User: The target is an IPExxxVDY family protein from Persicobacter.

Target sequence: MKKRRLLVENNYDFQLMGIVAPMRAYKMVWYINQAMRIAFAKQKECTVHPFGREPIDISFYTYEAPYGNYRFIENRAVKSPKGEIHYLIPELKEFDFLLYVQGEMHKDYFERLKNGLEQLSIVHYFKIFEVDRIKAKENLIF

Starting minibinder: SNIMSDDEIVEYLKENYPDADKVLDYFEEQGVFIEQEVIEYKAKVKSGEIDLEKLLELIFLPR

Structure prediction before any mutation:
Amino acid sequence: MKKRRLLVENNYDFQLMGIVAPMRAYKMVWYINQAMRIAFAKQKECTVHPFGREPIDISFYTYEAPYGNYRFIENRAVKSPKGEIHYLIPELKEFDFLLYVQGEMHKDYFERLKNGLEQLSIVHYFKIFEVDRIKAKENLIF
Amino acid sequence: SNIMSDDEIVEYLKENYPDADKVLDYFEEQGVFIEQEVIEYKAKVKSGEIDLEKLLELIFLPR
């Protein structure tokens, strides 16, 4: 049985964005990949063990660049066998997707993602977060 | 920007990938689906449960 662990060193050194868009993740990723010429690729679902909550399965995509790692995450967990709706980051439940970029040496690349999303008419709204202010931020380490 | 609309994407896919199996291969290549999803959807196509139109609806319709 996998158990989420609190990291000894707080490695929250990444940029985080929430995206509101009324579409499936498949469409978002296809648009982002085409528009920005990057290669988000879907991964096997990961079971996350939030502290004080039952395990949830998370659907996500990754892109590994030479100097940064990117994740595109569905904030709404895969529906449980009981049909319950759970969120990876409950305080951000109004955001359909979470996009994060680790490896701050390329802050210009995060700005390019931001500018690219501003051009996508399918994106209704996005917001950049200070990760340190997010209560459930440890759930992003998986 | 030069982002294709939904209608333009659907027409592009229909013209270049005229059957659902080829569309599924394309989406796997683009990272949109994992191999297991492609296998499952191809089985649904073979059984007649879905066709190309239904597959495109799955991807492009709002949640």
């Amino acid at each position: 049985m996998k158990k989420r662990r609190l990291l000894v060193e707080n490695n929250y050194d990444f940029q985080l964005m929430g995206i509101v868009a009324p579409m499936r993740a498949y469409k978002m990723v296809w648009y982002i990949n085409q528009a920005m010429r990057i290669a988000f690729a879907k991964q096997k679902e990961c079971t996350v063990h939030p502290f004080g909550r039952e395990p949830i399965d998370i659907s996500f995509y990754t892109y590994e660049a030479p100097y940064g790692n990117y994740r595109f995450i569905e904030n709404r967990a895969v529906k449980s066998p009981k049909g319950e709706i759970h969120y990876l980051i409950p305080e951000l439940k109004e955001f359909d997707f979470l996009l994060y970029v680790q490896g701050e040496m390329h802050k210009d690349y995060f700005e390019r993602l931001k500018n690219g999303l501003e051009q996508l008419s399918i994106v209704h709204y996005f917001k950049i977060f200070e990760v340190d202010r997010i209560k459930a931020k440890e759930n992003l380490i998986f | 920007s030069n982002i294709m609309s939904d209608d333009e994407i659907v027409e592009y896919l229909k013209e270049n990938y005229p059957d659902a199996d080829k569309v599924l291969d394309y989406f796997e290549e683009q990272g949109v689906f994992i191999e297991q999803e492609v296998i499952e959807y191809k089985a649904k196509v073979k059984s007649g449960e879905i066709d190309l139109e239904k597959l495109l609806e799955l991807i492009f319709l709002p949640r």

Model: All structures and binding effects discussed here are computed predictions, not measurements.

User: What does I3E/E37M do?

Model: Binder Ile3, in a loop, rests against target Tyr31, Ala35 and Leu120. Binder Glu37, in helix 3, hydrogen-bonds to target Tyr26 and forms a salt bridge with target Lys42. Computed binding goes down, so the starting design remains the parent. The mutant has no reliable pose; both changes plausibly hurt, one putting charge against a hydrophobic patch and the other removing polar bonds.

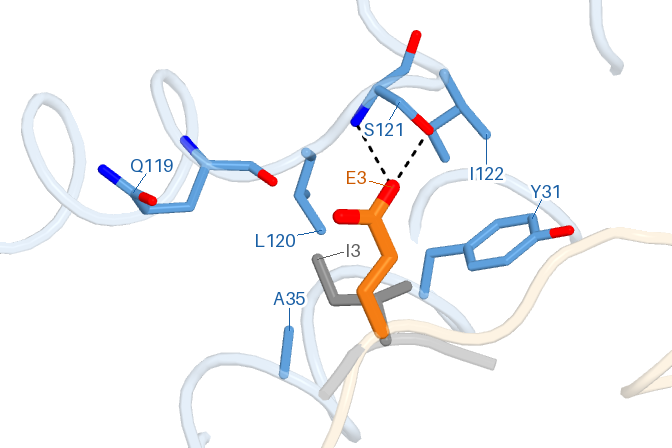
I3E near target Tyr31, Ala35 and Leu120, with the old side chain gray, the new one orange and target residues blue. Throughout, dashed lines are the polar contacts of just the one model drawn; the text counts only contacts that most of the models share.

User: And I9V/L58M?

Model: Binder Ile9 in helix 1 contacts target Trp30 and Tyr31, while binder Leu58 in helix 4 makes a backbone hydrogen bond to target Arg24. The ranking is about level, and the parent stays. Valine keeps both aromatic contacts, methionine only grazes Arg24, and binder Glu37 loses its hydrogen bond. Similar hydrophobic side chains seem tolerated.

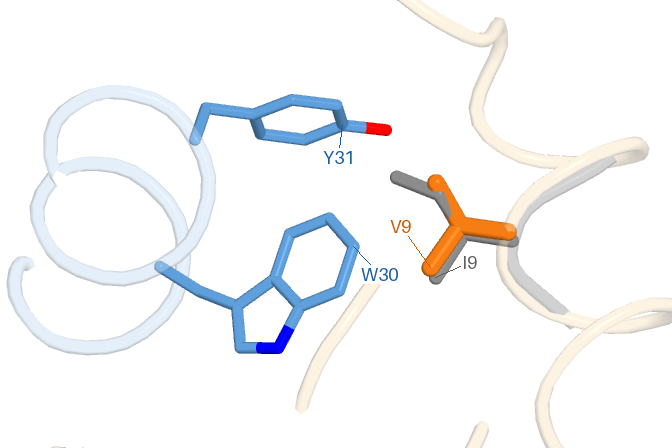
I9V beside target Trp30 and Tyr31.

User: What about F33V/E37Q?

Model: Binder Phe33, in the central loop, leans on target Tyr26, and binder Glu37 engages target Tyr26 and Lys42. This mutant ranks lower. No dependable pose emerges, but losing the ring, the negative charge or both could be responsible.

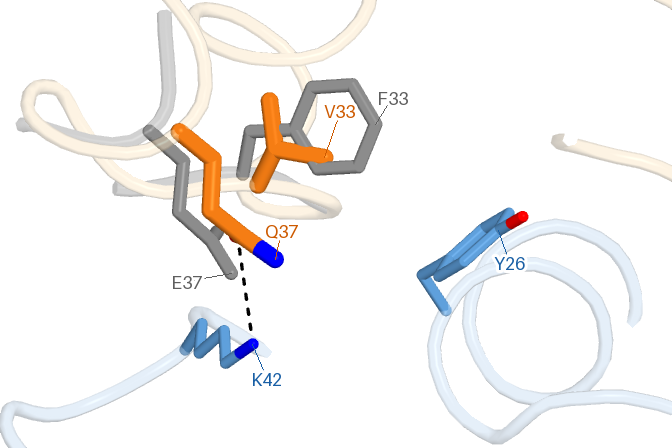
F33V/E37Q with target Tyr26 and Lys42.

User: How does S5T/L61G fare?

Model: These binder loop residues only brush the target, Ser5 at Tyr31 and Leu61 at Arg24. Computed binding is essentially unchanged, and the parent is kept. Threonine still brushes Tyr31, while glycine makes no lasting contact. Binder Leu58 gains a backbone hydrogen bond to target Tyr26, perhaps offsetting the hydrogen bonds lost by binder Tyr26 and Glu37.

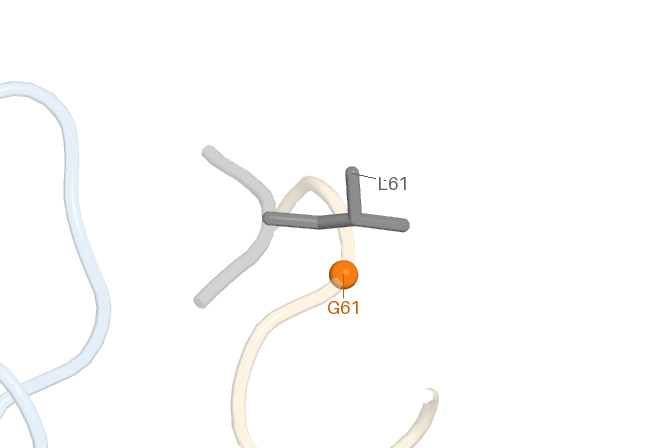
L61G, with no target residue near enough to draw.

User: What happens with E37Y?

Model: Binder Glu37 links target Tyr26 and Lys42. Replacing it is a predicted loss, with no trustworthy pose. This single change suggests that a bulky neutral ring cannot stand in for a carboxylate beside the lysine.

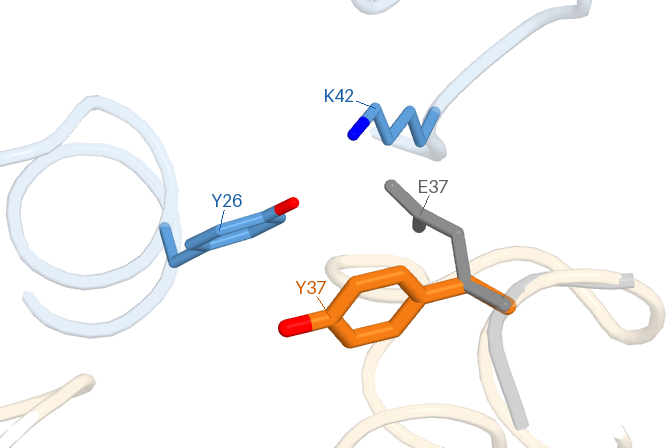
E37Y laid onto the parent's pose, near target Tyr26 and Lys42.

User: And N2I/I3N?

Model: Binder Asn2 has no stable contact, while its neighbor Ile3 touches target Tyr31, Ala35 and Leu120. The mutant ranks higher and becomes the parent. The new Ile2 meets target Ala35, and the new Asn3 has no steady partner. The hydrophobic group may be better placed at position 2, though the contacts hardly explain the gain.

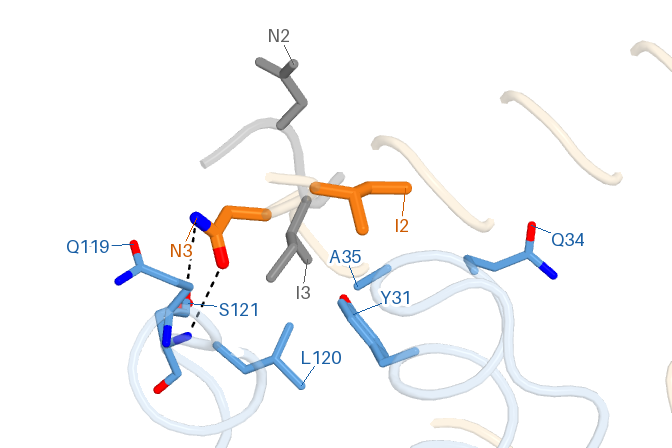
N2I/I3N near target Tyr31, Gln34, Ala35 and Leu120.

User: What does V32I/L58F do?

Model: Binder Val32, in the central loop, sits against target Tyr26 and Trp30; binder Leu58 has its backbone bond to target Arg24. Computed binding goes up sharply, making this the parent. The isoleucine also reaches target Val29, and the phenylalanine keeps the bond while lying against target Arg24 and Tyr26. Binder Phe60 replaces binder Phe27 against target Trp30. Larger hydrophobic groups probably cover this surface better, though neither change is isolated.

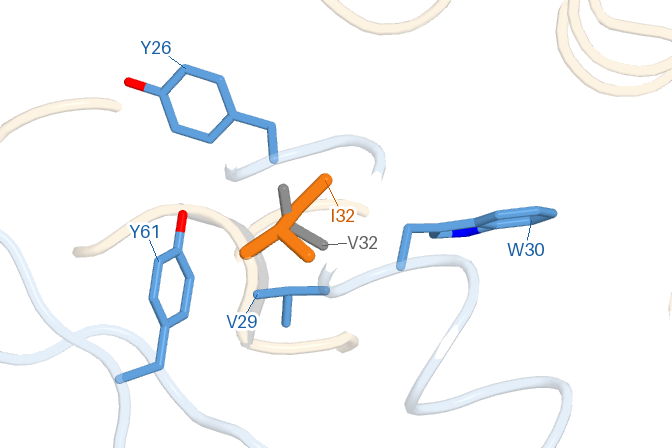
V32I among target Tyr26, Val29, Trp30 and Tyr61.

User: How about I59F/R63M?

Model: Binder Ile59 in helix 4 contacts target Tyr26, and the binder's terminal Arg63 skims target Arg24. Predicted affinity is much lower. Methionine settles against Arg24 and phenylalanine adds a backbone hydrogen bond to target Tyr26, but binder Phe33 and Glu37 lose hold of that tyrosine. The new ring may displace more useful partners.

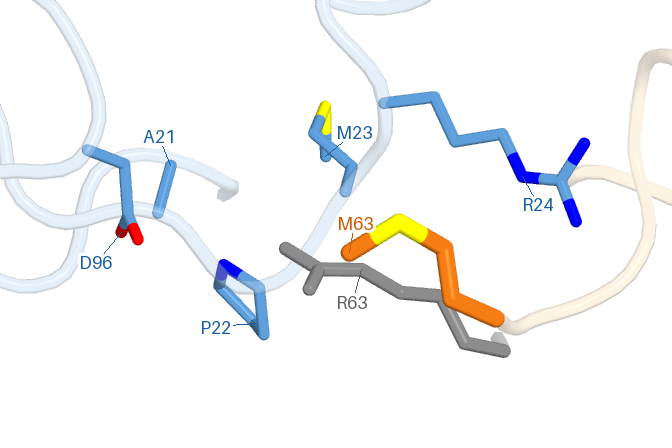
R63M near target Met23, Arg24 and Asp96.

User: And I2T/E37P?

Model: Binder Ile2 now touches target Tyr31 and Gln34, and binder Glu37 holds target Tyr26 and Lys42. The mutant underperforms badly in silico and cannot be placed reliably. Proline removes the carboxylate and may distort helix 3, while threonine offers less hydrophobic surface.

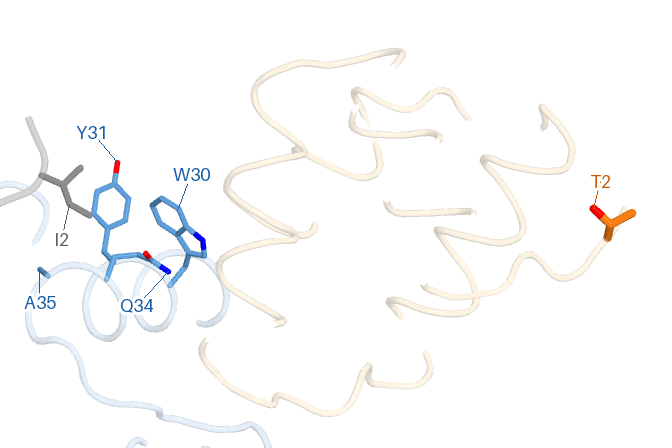
I2T laid onto the parent's pose, near target Tyr31 and Gln34.

User: What comes of E37D/F60M?

Model: Binder Glu37 bridges target Tyr26 and Lys42; binder Phe60, in helix 4, lies against target Lys27 and Trp30. The result is a large predicted loss. Aspartate keeps the salt bridge but loses Tyr26, and methionine keeps Lys27 but loses Trp30. Charge alone may be insufficient without glutamate's reach, although the missing ring could matter as much.

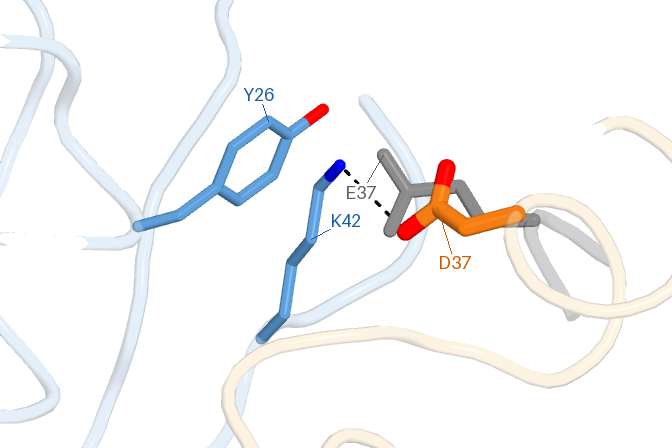
E37D with target Tyr26 and Lys42.

User: And F33V/F60H?

Model: Binder Phe33 touches target Tyr26, and binder Phe60 touches target Lys27 and Trp30. This mutant ranks far lower, and its pose is uncertain. A smaller residue and a more polar one plausibly weaken packing on both target aromatics.

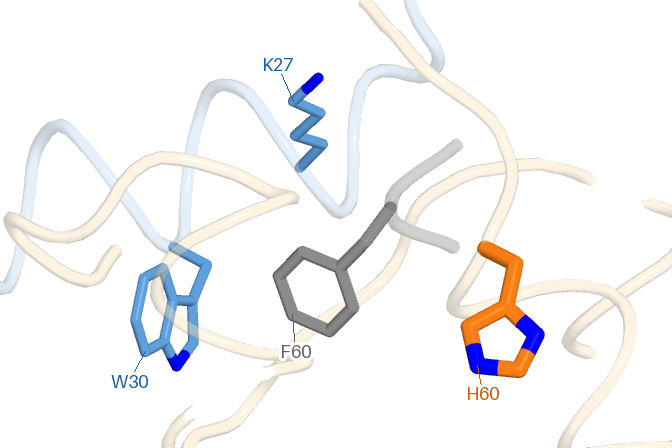
F60H laid onto the parent's pose, beside target Lys27 and Trp30.

User: What does L13F do?

Model: Binder Leu13, in helix 1, has no consistent target contact. Predicted affinity is higher, and the mutant becomes the parent. The new ring reaches target Trp30, binder Phe27 returns to that tryptophan, and binder Ile32 gains a backbone hydrogen bond to target Tyr61. Enclosing the tryptophan apparently outweighs losing binder Gln30's hydrogen bonds to target Asn33 and Gln34.

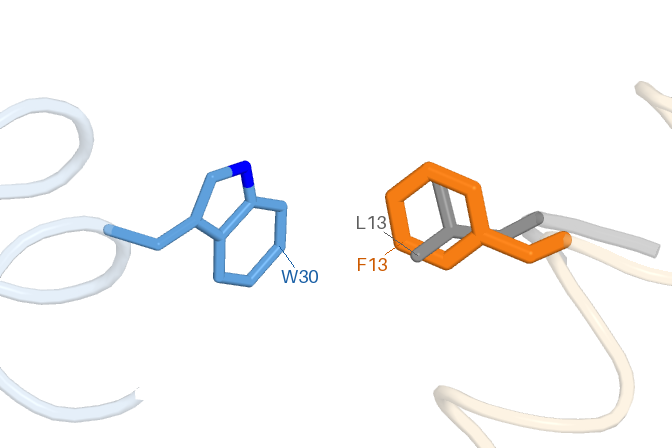
L13F beside target Trp30.

User: How does P18D/I59L fare?

Model: Binder Pro18, in a loop, has no regular target partner, and binder Ile59 now only grazes target Arg24, Tyr26 and Lys27. Computed binding goes down steeply. Aspartate finds no partner either. Leucine presses on target Tyr26 and makes a backbone hydrogen bond to it, while binder Glu37 and Ile32 lose their hydrogen bonds, possibly a poor trade.

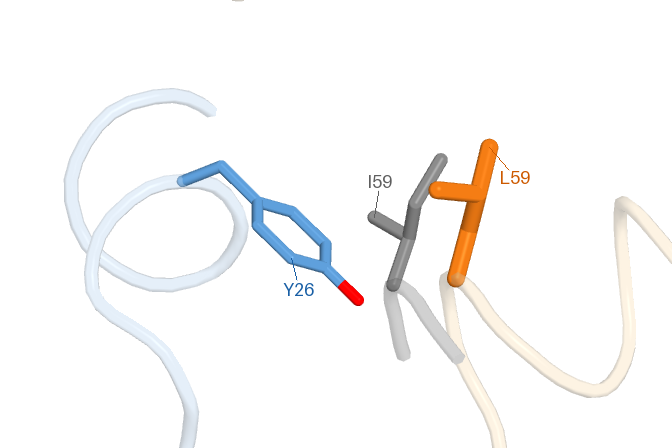
I59L beside target Tyr26.

User: And I59L alone?

Model: Binder Ile59 starts with the same light contacts. The mutant ranks far lower, so this change is sufficient for a large predicted loss. Leucine again engages target Tyr26 as binder Glu37 and Ile32 lose their hydrogen bonds. Its different branching may shift how the binder sits.

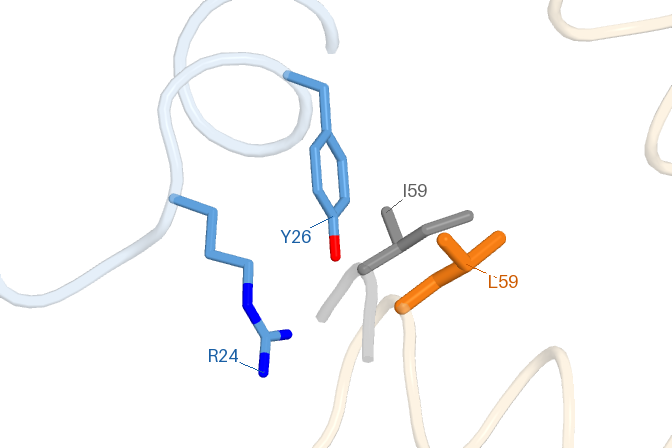
I59L with target Arg24 and Tyr26.

User: What about D7E/I59L?

Model: Binder Asp7 in helix 1 lacks a steady contact, and binder Ile59 skims the target. The pair underperforms in silico. Glutamate gains no contact, and leucine engages target Tyr26 as before. Binder Ile32 loses its bond to target Tyr61, but binder Glu37 keeps its hydrogen bond, so losing that one cannot be the whole explanation for I59L.

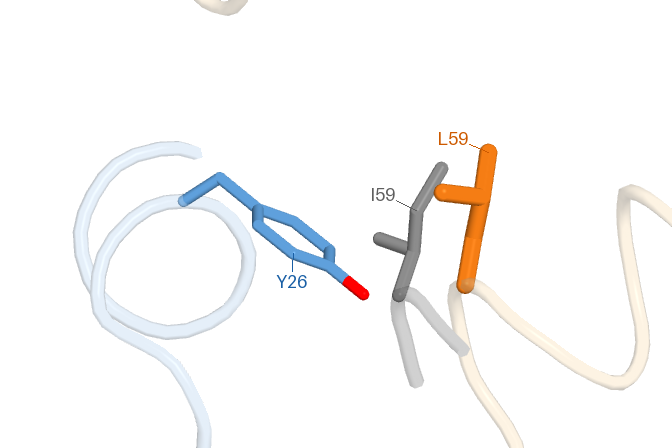
I59L next to target Tyr26.

User: And I59L/R63Q?

Model: Binder Ile59 touches lightly, while binder Arg63 lies against target Arg24, bringing like charges together. Predicted affinity is lower. Glutamine keeps that contact without the repulsion, but leucine again engages target Tyr26, and binder Ile32 and Glu37 lose their hydrogen bonds. Any electrostatic relief seems too small to compensate.

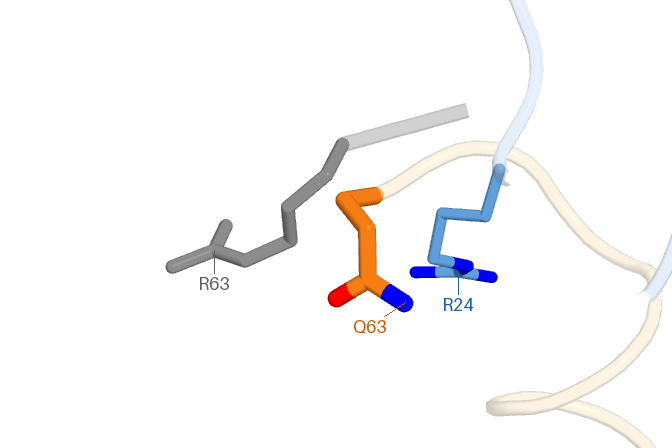
R63Q beside target Arg24.

User: What happens with I59T?

Model: Binder Ile59 brushes target Arg24, Tyr26 and Lys27. Computed binding goes down. Threonine rests on target Tyr26, and binder Phe27 leaves target Trp30. Every replacement here contacts that tyrosine without benefit, suggesting that isoleucine's shape helps seat the surrounding interface.

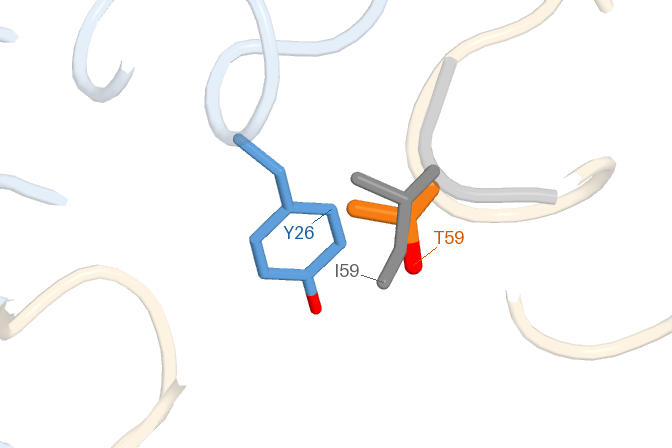
I59T beside target Tyr26.

User: How about K46E/F58E?

Model: Binder Lys46 in helix 3 has no lasting target contact; binder Phe58 covers target Arg24 and Tyr26. This is a predicted loss. Position 46 still has no partner, and the new Glu58 makes only a backbone hydrogen bond to target Tyr26. Binder Ile32 and Glu37 lose their hydrogen bonds, possibly because the ring's support is gone.

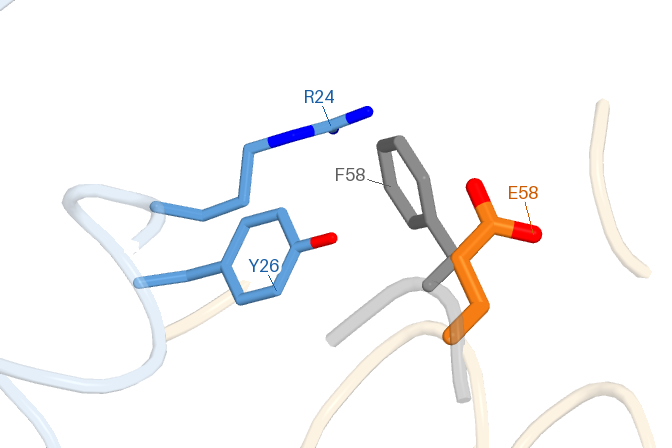
F58E near target Arg24 and Tyr26.

User: And I9L/F58E?

Model: Binder Ile9 contacts target Trp30, and binder Phe58 lies on target Arg24 and Tyr26. The mutant ranks lower. Leucine touches target Trp30 and Tyr31, and glutamate forms a salt bridge with target Arg24, yet the same hydrogen bonds disappear. Pairing charges apparently does not replace the ring's packing.

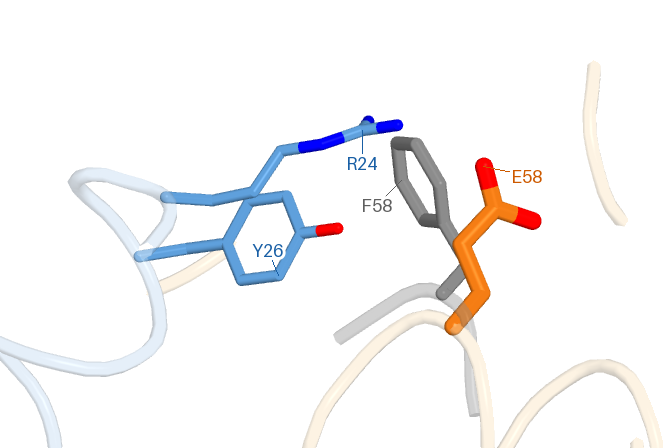
F58E with target Arg24 and Tyr26.

User: Which design is best overall?

Model: The parent carrying N2I/I3N/L13F/V32I/L58F, which ranks far higher than the start and has a confidently predicted interface.

Its sequence: SINMSDDEIVEYFKENYPDADKVLDYFEEQGIFIEQEVIEYKAKVKSGEIDLEKLLEFIFLPR

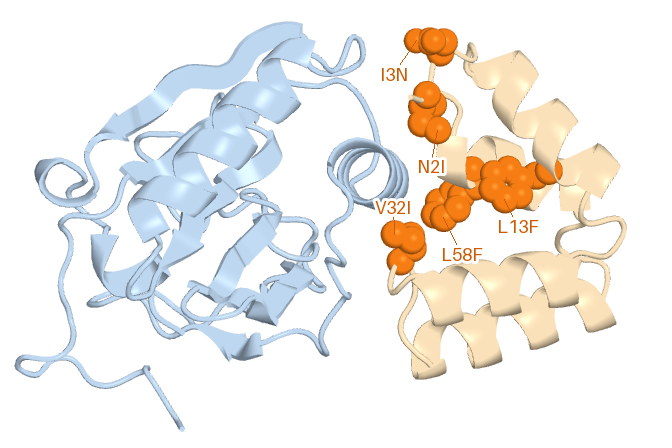
The final complex, with the target pale blue, the binder pale orange and side chains that differ from the start as orange spheres.

User: What does this target want from a binder?

Model: The predictions favor hydrophobic coverage of target Tyr26 and Trp30. Binder phenylalanines at 13, 27 and 60 surround the tryptophan, helped by an aliphatic residue at 9. Phenylalanines at 33 and 58 meet the tyrosine, and isoleucine at 32 spans both. Binder position 37 favors glutamate, with the charge for target Lys42 and the length to reach target Tyr26. At the edges, the model retains binder Ile2 against target Tyr31, binder Asp6 paired with target Lys27, and a backbone bond from binder Gly31 to target Lys42.

The predictions disfavor replacing binder Glu37 or Ile59, even though the latter hardly touches the target. They also argue against giving up the phenylalanines at 33, 58 and 60, though that evidence comes from paired changes. A new hydrogen bond or salt bridge is worth judging by the contacts it may cost elsewhere.